Side-chain preferences of a minibinder against CasB

The binder covers a largely helical surface of CasB, a subunit of the CRISPR Cascade complex from Actinomycetes. Small and aromatic side chains form the middle of this surface, charged ones surround them, and a short loop borders one side. All structures and binding effects described here come from computation, and none has been measured.

The target sequence is MSSDSRESRFYWTRHTTGDGRWIRAGDGNGMPPGADLAKLRRGLGREPGDVPEMWRFYTTLNREGNKTAWLAGEHDALALFALHQQSQSRPMHRAGVGLGTAVRALRNFNGDGAQKQSNDRGTPKQDRIEAVDRRFAAAATASSRSELVLHLRGLITQLRGVGQGLDYTALHKDLANWEKPEEASKIRRRWGSQYFVDRTISKPSASSAEEDQK

The starting minibinder, 64 residues long, is MSEATREALRAFLSALTRQEQWELFLEAAPEARARGRPFDRERWRRALRSPEFIDELIDFIDRL

Computed backbone of the complex, before any changes:
Amino acid sequence: MSSDSRESRFYWTRHTTGDGRWIRAGDGNGMPPGADLAKLRRGLGREPGDVPEMWRFYTTLNREGNKTAWLAGEHDALALFALHQQSQSRPMHRAGVGLGTAVRALRNFNGDGAQKQSNDRGTPKQDRIEAVDRRFAAAATASSRSELVLHLRGLITQLRGVGQGLDYTALHKDLANWEKPEEASKIRRRWGSQYFVDRTISKPSASSAEEDQK
Amino acid sequence: MSEATREALRAFLSALTRQEQWELFLEAAPEARARGRPFDRERWRRALRSPEFIDELIDFIDRL
């Protein structure tokens, strides 16, 4: 049995348990060093290989050094994670929290926390919800990975403001697959279902499983 | 759901193919059944060909 899966090696999983706690090592608090996060944030809007300070963080670089879709996805996920984790005392990587689920939680957030961004001068709560709706729709319908990352930067800045994490292992896979039309279609549907379809917390599916399922 | 949310959902659905819209309905339909809100699946398959399908899907999601 192996715990060497590529997912267990990603930078965001080295520091955080899947349930949102820091993995403490030695006498440190387990948090990613601020210097690491600063280097990773330089990758926002850049191509893999264009930011030498990020190279040692890659785990999907193949032996030939090719810029694969998996490397491009990891590059963007690392940069977005570092943006998200900036100035946060709790881990922003949360296994099982899909992007649509996280942004829905942001949309439904009614507290006084980070809703007062520096430029938000008394905008009604409805206007904030509308802005999140528009940004999510723009992200979910982006035509390229670079356009998607542009919208994700905005959403993730807002997620950071309310302390809402998301599953970066899942996001990496989705970013890597975004340029494949059939995969992007499945990803968009999943994010849309997470965001727009109100779901109750699932119980063991006895009630749905016992009926003559399709 | 607010009018602004309906507009965002319409914009999202309009960027999808009709097949993708249908598959989103299929993901939402079990939730409706779990909540005791029945729907006629055959009527929905006929609605799939309608130019009003997106609006009907929005209403379906809104009523969940």

The binder's first helix lies across the target's E130, D133, A140, T141, G192 and F196. A connecting loop reaches R188, and the second helix runs past S185, R189 and S193 to the target loop at V197, D198 and R199. Throughout, residues numbered above 100 belong to the target and the rest to the binder. Each step makes one or two swaps in the parent, the highest-ranking design at that point, and is compared with it.

The first step, R41Q, leaves the ranking about where it was. Position 41 lies in the binder's third helix, and neither arginine nor glutamine keeps a lasting contact with the target. Removing the charge there seems to matter little, and the starting design remains the parent.

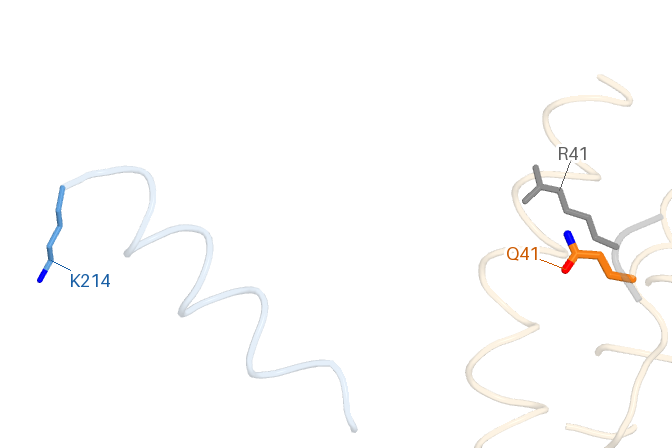
R41Q is shown near the target's K214, with the old side chain in gray, the new one in orange and target residues in blue. Each close-up shows one of several predicted models, with close polar atoms joined by dashes; the text counts only contacts that most of the models share.

With A4F+E31F, predicted affinity is essentially unchanged. In the first helix, F4 keeps alanine's contact with the target's E130 and also reaches D133. In the second, F31 rests against R199, as the glutamate did. The binder shifts its pose, but placing these rings beside charged residues brings no net benefit, and neither is kept.

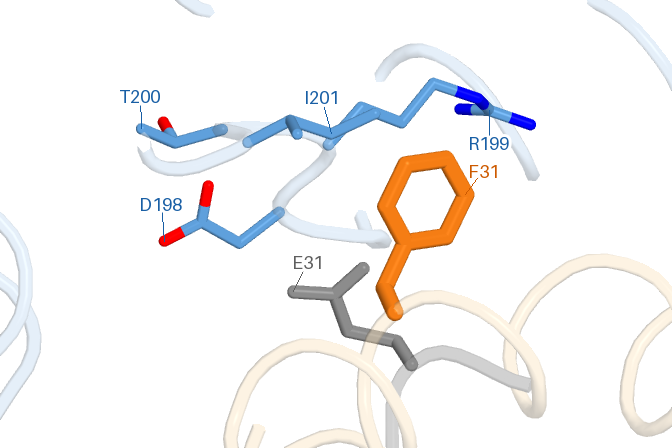
E31F is shown beside target residues D198, R199, T200 and I201.

E31D ranks worse. The shorter aspartate still lies against the target's R199 and even forms a salt bridge that glutamate lacked, so the contacts do not explain the decline. A new charge pair is not enough to make a better design, and E31 stays.

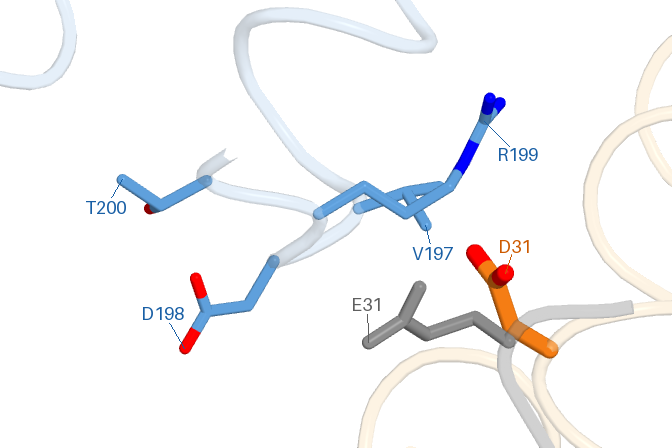
E31D is shown with the target segment from V197 to T200.

R41K makes no appreciable difference to the ranking. Lysine preserves the positive charge and, like arginine and glutamine, stays out of steady reach of the target. Elsewhere, the binder's E27 settles against S193, but the parent is unchanged.

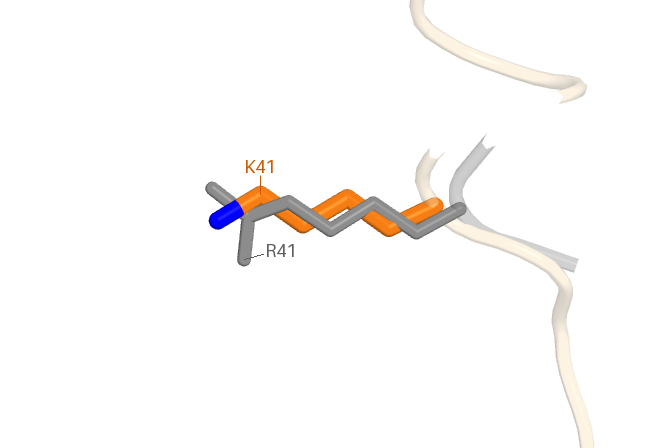
R41K is shown with the old binder overlaid on the new pose and no target residue near enough to draw.

Predicted affinity decreases sharply with F12R+E27W. In the parent, F12 of the first helix covers the target's A140, T141, G192 and F196, while E27 of the second hydrogen-bonds to S193. The variant cannot be placed on the target with confidence. A charge on a mostly nonpolar patch and a bulky ring in place of a polar contact could each be responsible, and both swaps are dropped.

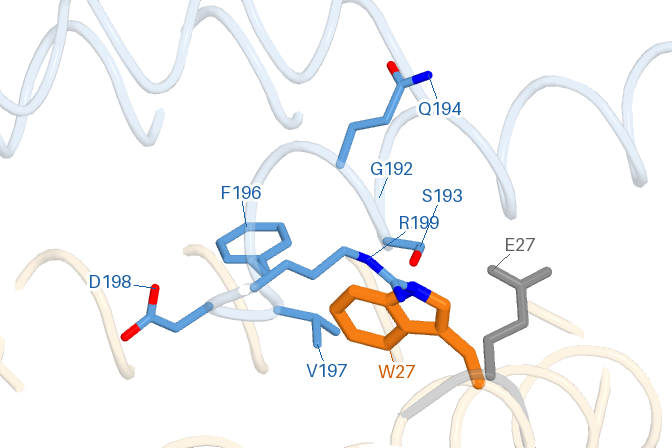
E27W is overlaid on the earlier pose, near target residues including S193, F196, V197 and R199.

L16I ranks better and becomes the parent. This residue sits in the loop between the binder's first two helices, where both leucine and isoleucine lie against the target's R188. The only new contact is elsewhere, between the binder's L64 and V197. Isoleucine branches closer to the backbone and may set the loop more favorably, although the contacts alone do not establish this.

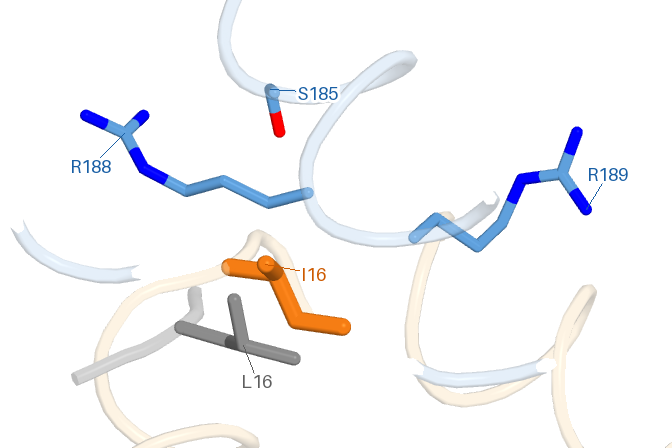
L16I is shown with target residues S185, R188 and R189.

For T17S+E27K, the ranking is far worse. In the loop, S17 makes a backbone hydrogen bond to the target's S185, which threonine only grazed, and E20 gains contact with K186. However, the parent's E27 forms a salt bridge with R189 and a hydrogen bond with S193, whereas K27 merely brushes S193 and V197. The bridge from E23 to R189 also disappears. A positive charge near this arginine is a plausible cause, though the swaps are not separated, and the pair is discarded.

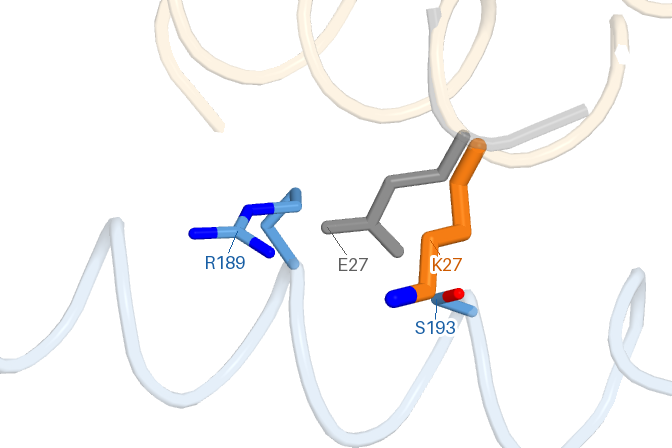
E27K is shown beside the target's R189 and S193.

T17S+W44F increases predicted affinity, and both swaps are carried forward. S17 again bonds through the backbone to the target's S185, while position 44, in the third helix, stays off the interface with either ring. The binder's F12 and I16 now touch R189 and E20 touches K186, although E23 loses its bridge to R189. The credit cannot be divided between the swaps, but serine is evidently tolerated, which strengthens the suspicion against E27K in the previous step.

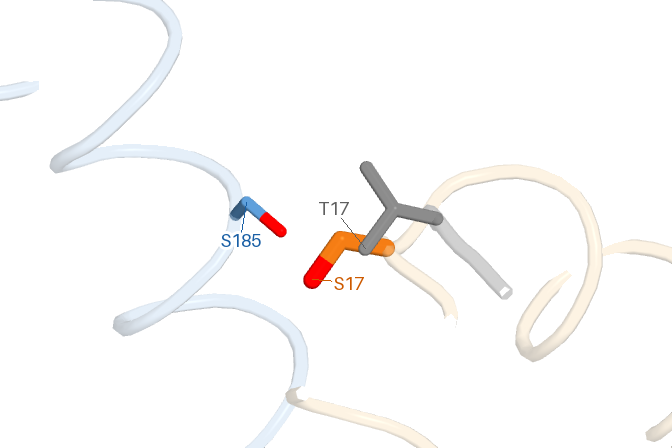
T17S is shown next to the target's S185.

A large decrease in predicted affinity follows I16M+E27D. M16 keeps isoleucine's contact with the target's R189 but loses R188. E27, which in this parent bridges to R189 and R199 and hydrogen-bonds to S193, gives way to an aspartate with only a backbone hydrogen bond to R199. E20 gains a bond to S185, but the contacts of F12 with R189, S17 with S185 and E20 with K186 are lost. Aspartate may be too short for this site despite its charge, though methionine could share the blame. Neither is retained.

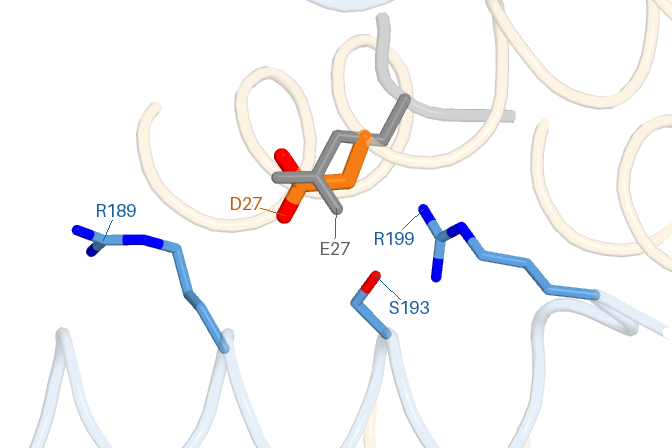
E27D is shown with target residues R189, S193 and R199.

I16L ranks far worse, so isoleucine stays. Leucine touches the same target residues, R188 and R189, and the differences appear around it. F12 leaves R189, S17 loses its bond to S185, and E27 loses its bridge to R199. New contacts from E23 to R189 and L24 to V197 do not compensate. Isoleucine has now outranked leucine in two backgrounds, which suggests that branching at position 16 influences how neighboring residues meet the target.

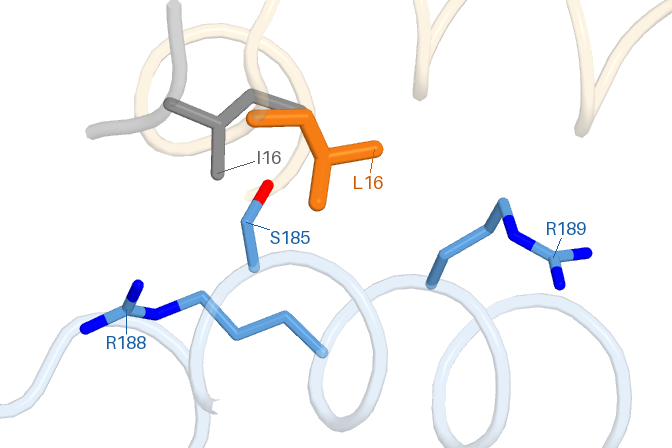
I16L is shown among the target's S185, R188 and R189.

With A8L+F12K, predicted affinity decreases steeply, and no reliable pose emerges. The parent's A8 lies against the target's D133, and F12 contacts A140, R188, R189, G192 and F196. Lysine would bring a positive charge to a nonpolar patch flanked by arginines, echoing F12R, while leucine may crowd the first helix at position 8. The two effects cannot be told apart, and the parent stands.

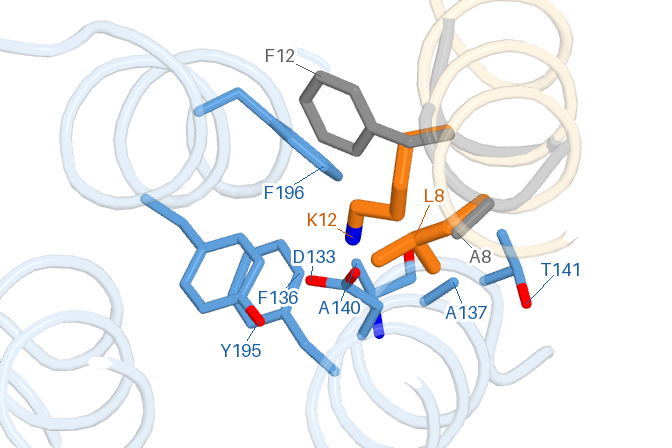
A8L+F12K is overlaid on the earlier pose, with target residues including D133, F136, A140 and F196.

F12L+L24F ranks far better and supplies the new parent. L12 keeps the target's G192 and F196, gives up A140, R188 and R189, and gains F136. On the second helix, L24 touched only S193, whereas F24 spreads over R189, G192, S193 and V197. T5 and A8 also reach F196, and A15 forms a backbone hydrogen bond to R188, while I61 loses contact with F196. In effect, the ring moves from one helix to the other. It may fit well over G192, which has no side chain, while the smaller leucine lets the first helix sit closer. The gain belongs to the pair, since neither swap is tested alone.

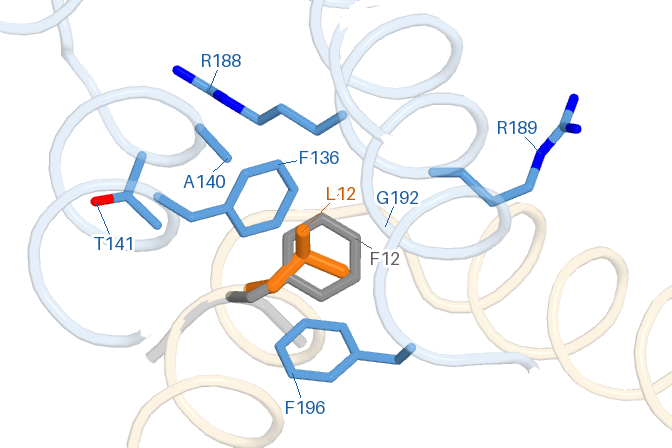
F12L is shown with target residues including F136, A140, G192 and F196.

T5F+A8F causes a large decrease in predicted affinity and is rejected. In the parent, T5 hydrogen-bonds to the target's R107 and D133, and both T5 and A8 nestle against D133 and F196. The variant has no dependable placement. Phenylalanine cannot replace threonine's hydroxyl, and two rings probably need more room than this face of the first helix allows.

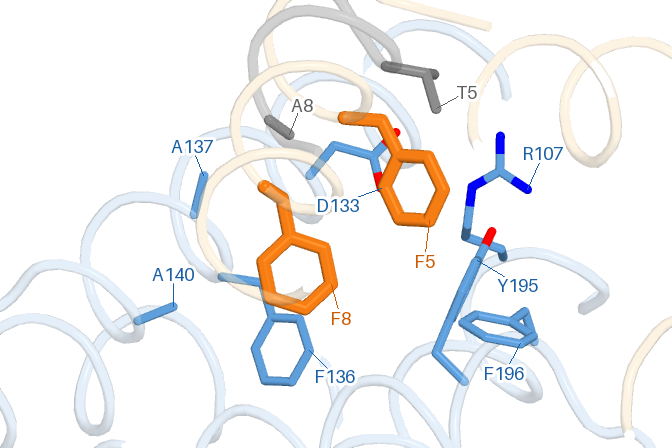
T5F+A8F is shown near target residues including R107, D133, F136 and F196.

E20G alone ranks far worse, and the complex can no longer be modelled confidently. E20, early in the second helix, lies against the target's S185, K186 and R189 and forms a salt bridge with R189. Glycine removes the side chain and its charge, and also tends to destabilize helices. Either effect could contribute, and the glutamate is kept.

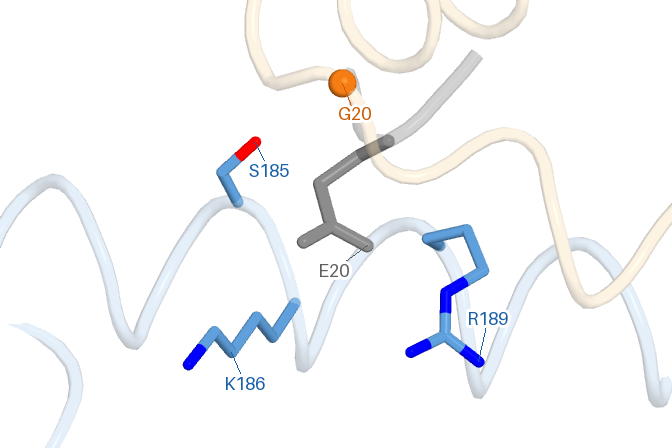
E20G is overlaid on the earlier pose beside the target's S185, K186 and R189.

Predicted affinity decreases with E31D+R35S. The parent's E31 rests against the target's R199, and R35 holds D198 through a salt bridge and a hydrogen bond to its backbone. Neither shorter replacement maintains a contact, so this end of the second helix loosens its hold on the target loop. Because E31D already ranked worse by itself, the cost of R35S is uncertain. Both are set aside.

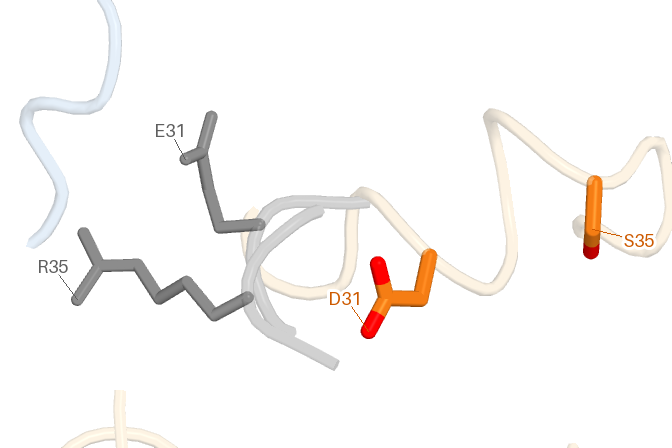
E31D+R35S is shown with the old binder overlaid on the new pose and no target residue close enough to include.

L64R also ranks worse and is not adopted. The binder's C-terminal leucine only skims the target's V197, and arginine makes no persistent contact. The larger losses are elsewhere, as A28 leaves V197 and R35 loses both interactions with D198. The leucine may therefore help position the second helix against the target loop.

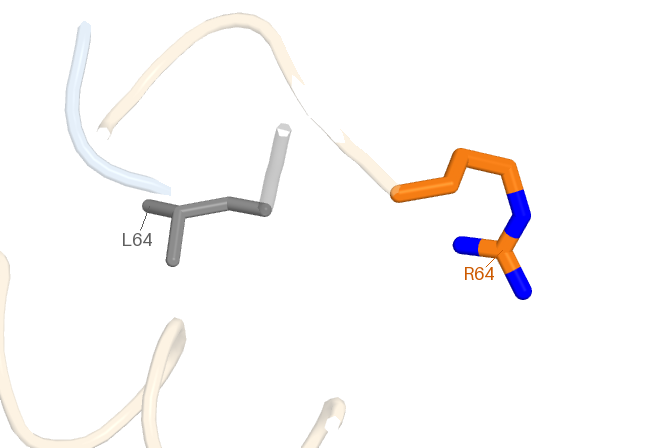
L64R is shown with the old binder laid over the new pose, too far from any target residue for one to be drawn.

F24Y+R35L ranks far worse, with no trustworthy pose. Tyrosine adds a hydroxyl to a ring that sits against the target's R189, G192, S193 and V197, where it may lack room or a bonding partner. Leucine cannot reproduce the polar interactions of R35 with D198. Either swap could account for the result, and neither is kept.

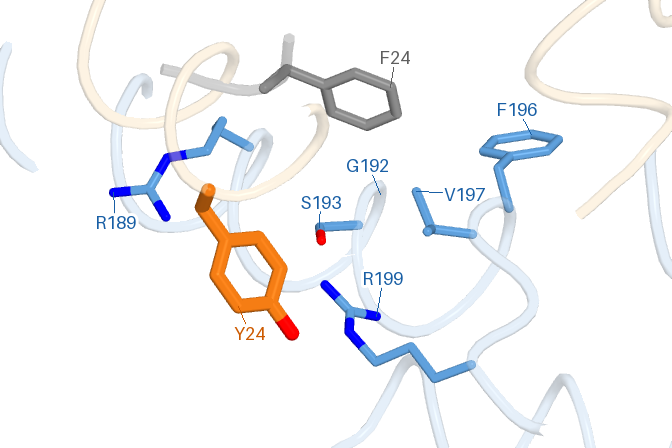
F24Y is overlaid on the earlier pose, with target residues including R189, G192, S193 and V197.

The best design overall is thus the parent produced by F12L+L24F. It carries F12L+L16I+T17S+L24F+W44F, ranks far better than the start and has a confidently predicted interface.

Its sequence is MSEATREALRALLSAISRQEQWEFFLEAAPEARARGRPFDRERFRRALRSPEFIDELIDFIDRL

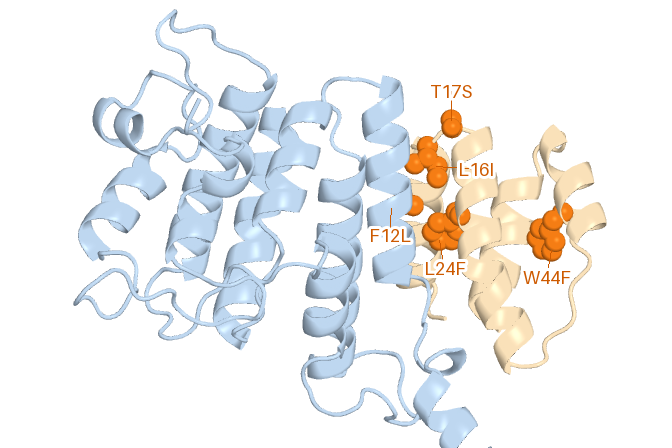
The final complex is shown with the target in pale blue, the binder in pale orange and side chains that differ from the start as orange spheres.

The predictions favor a binder with a closely fitted nonpolar center. L9 and L12 meet the target's F196, with L12 also covering F136 and G192, while F24 spans the helix from R189 to V197. Small residues suit the first helix at positions 5 and 8, where threonine can hydrogen-bond to R107 and D133. In the connecting loop, isoleucine is preferred at 16, against R188 and R189, and serine is compatible with a backbone bond from position 17 to S185.

Around this center, the predictions favor long side chains of complementary charge: glutamates at 20 and 27 for the target's R189, and arginine at 35 for D198. Glutamate outranks aspartate at 31, and leucine outranks arginine at 64, while position 41 accepts the changes tried. The clearest swaps to avoid are I16L, E20G, E31D and L64R, each tested alone. On the weaker evidence of paired swaps, it is also prudent to avoid positive charge at 12 or 27, bulk at 5 or 8, methionine at 16, tyrosine at 24, and aspartate or tryptophan at 27.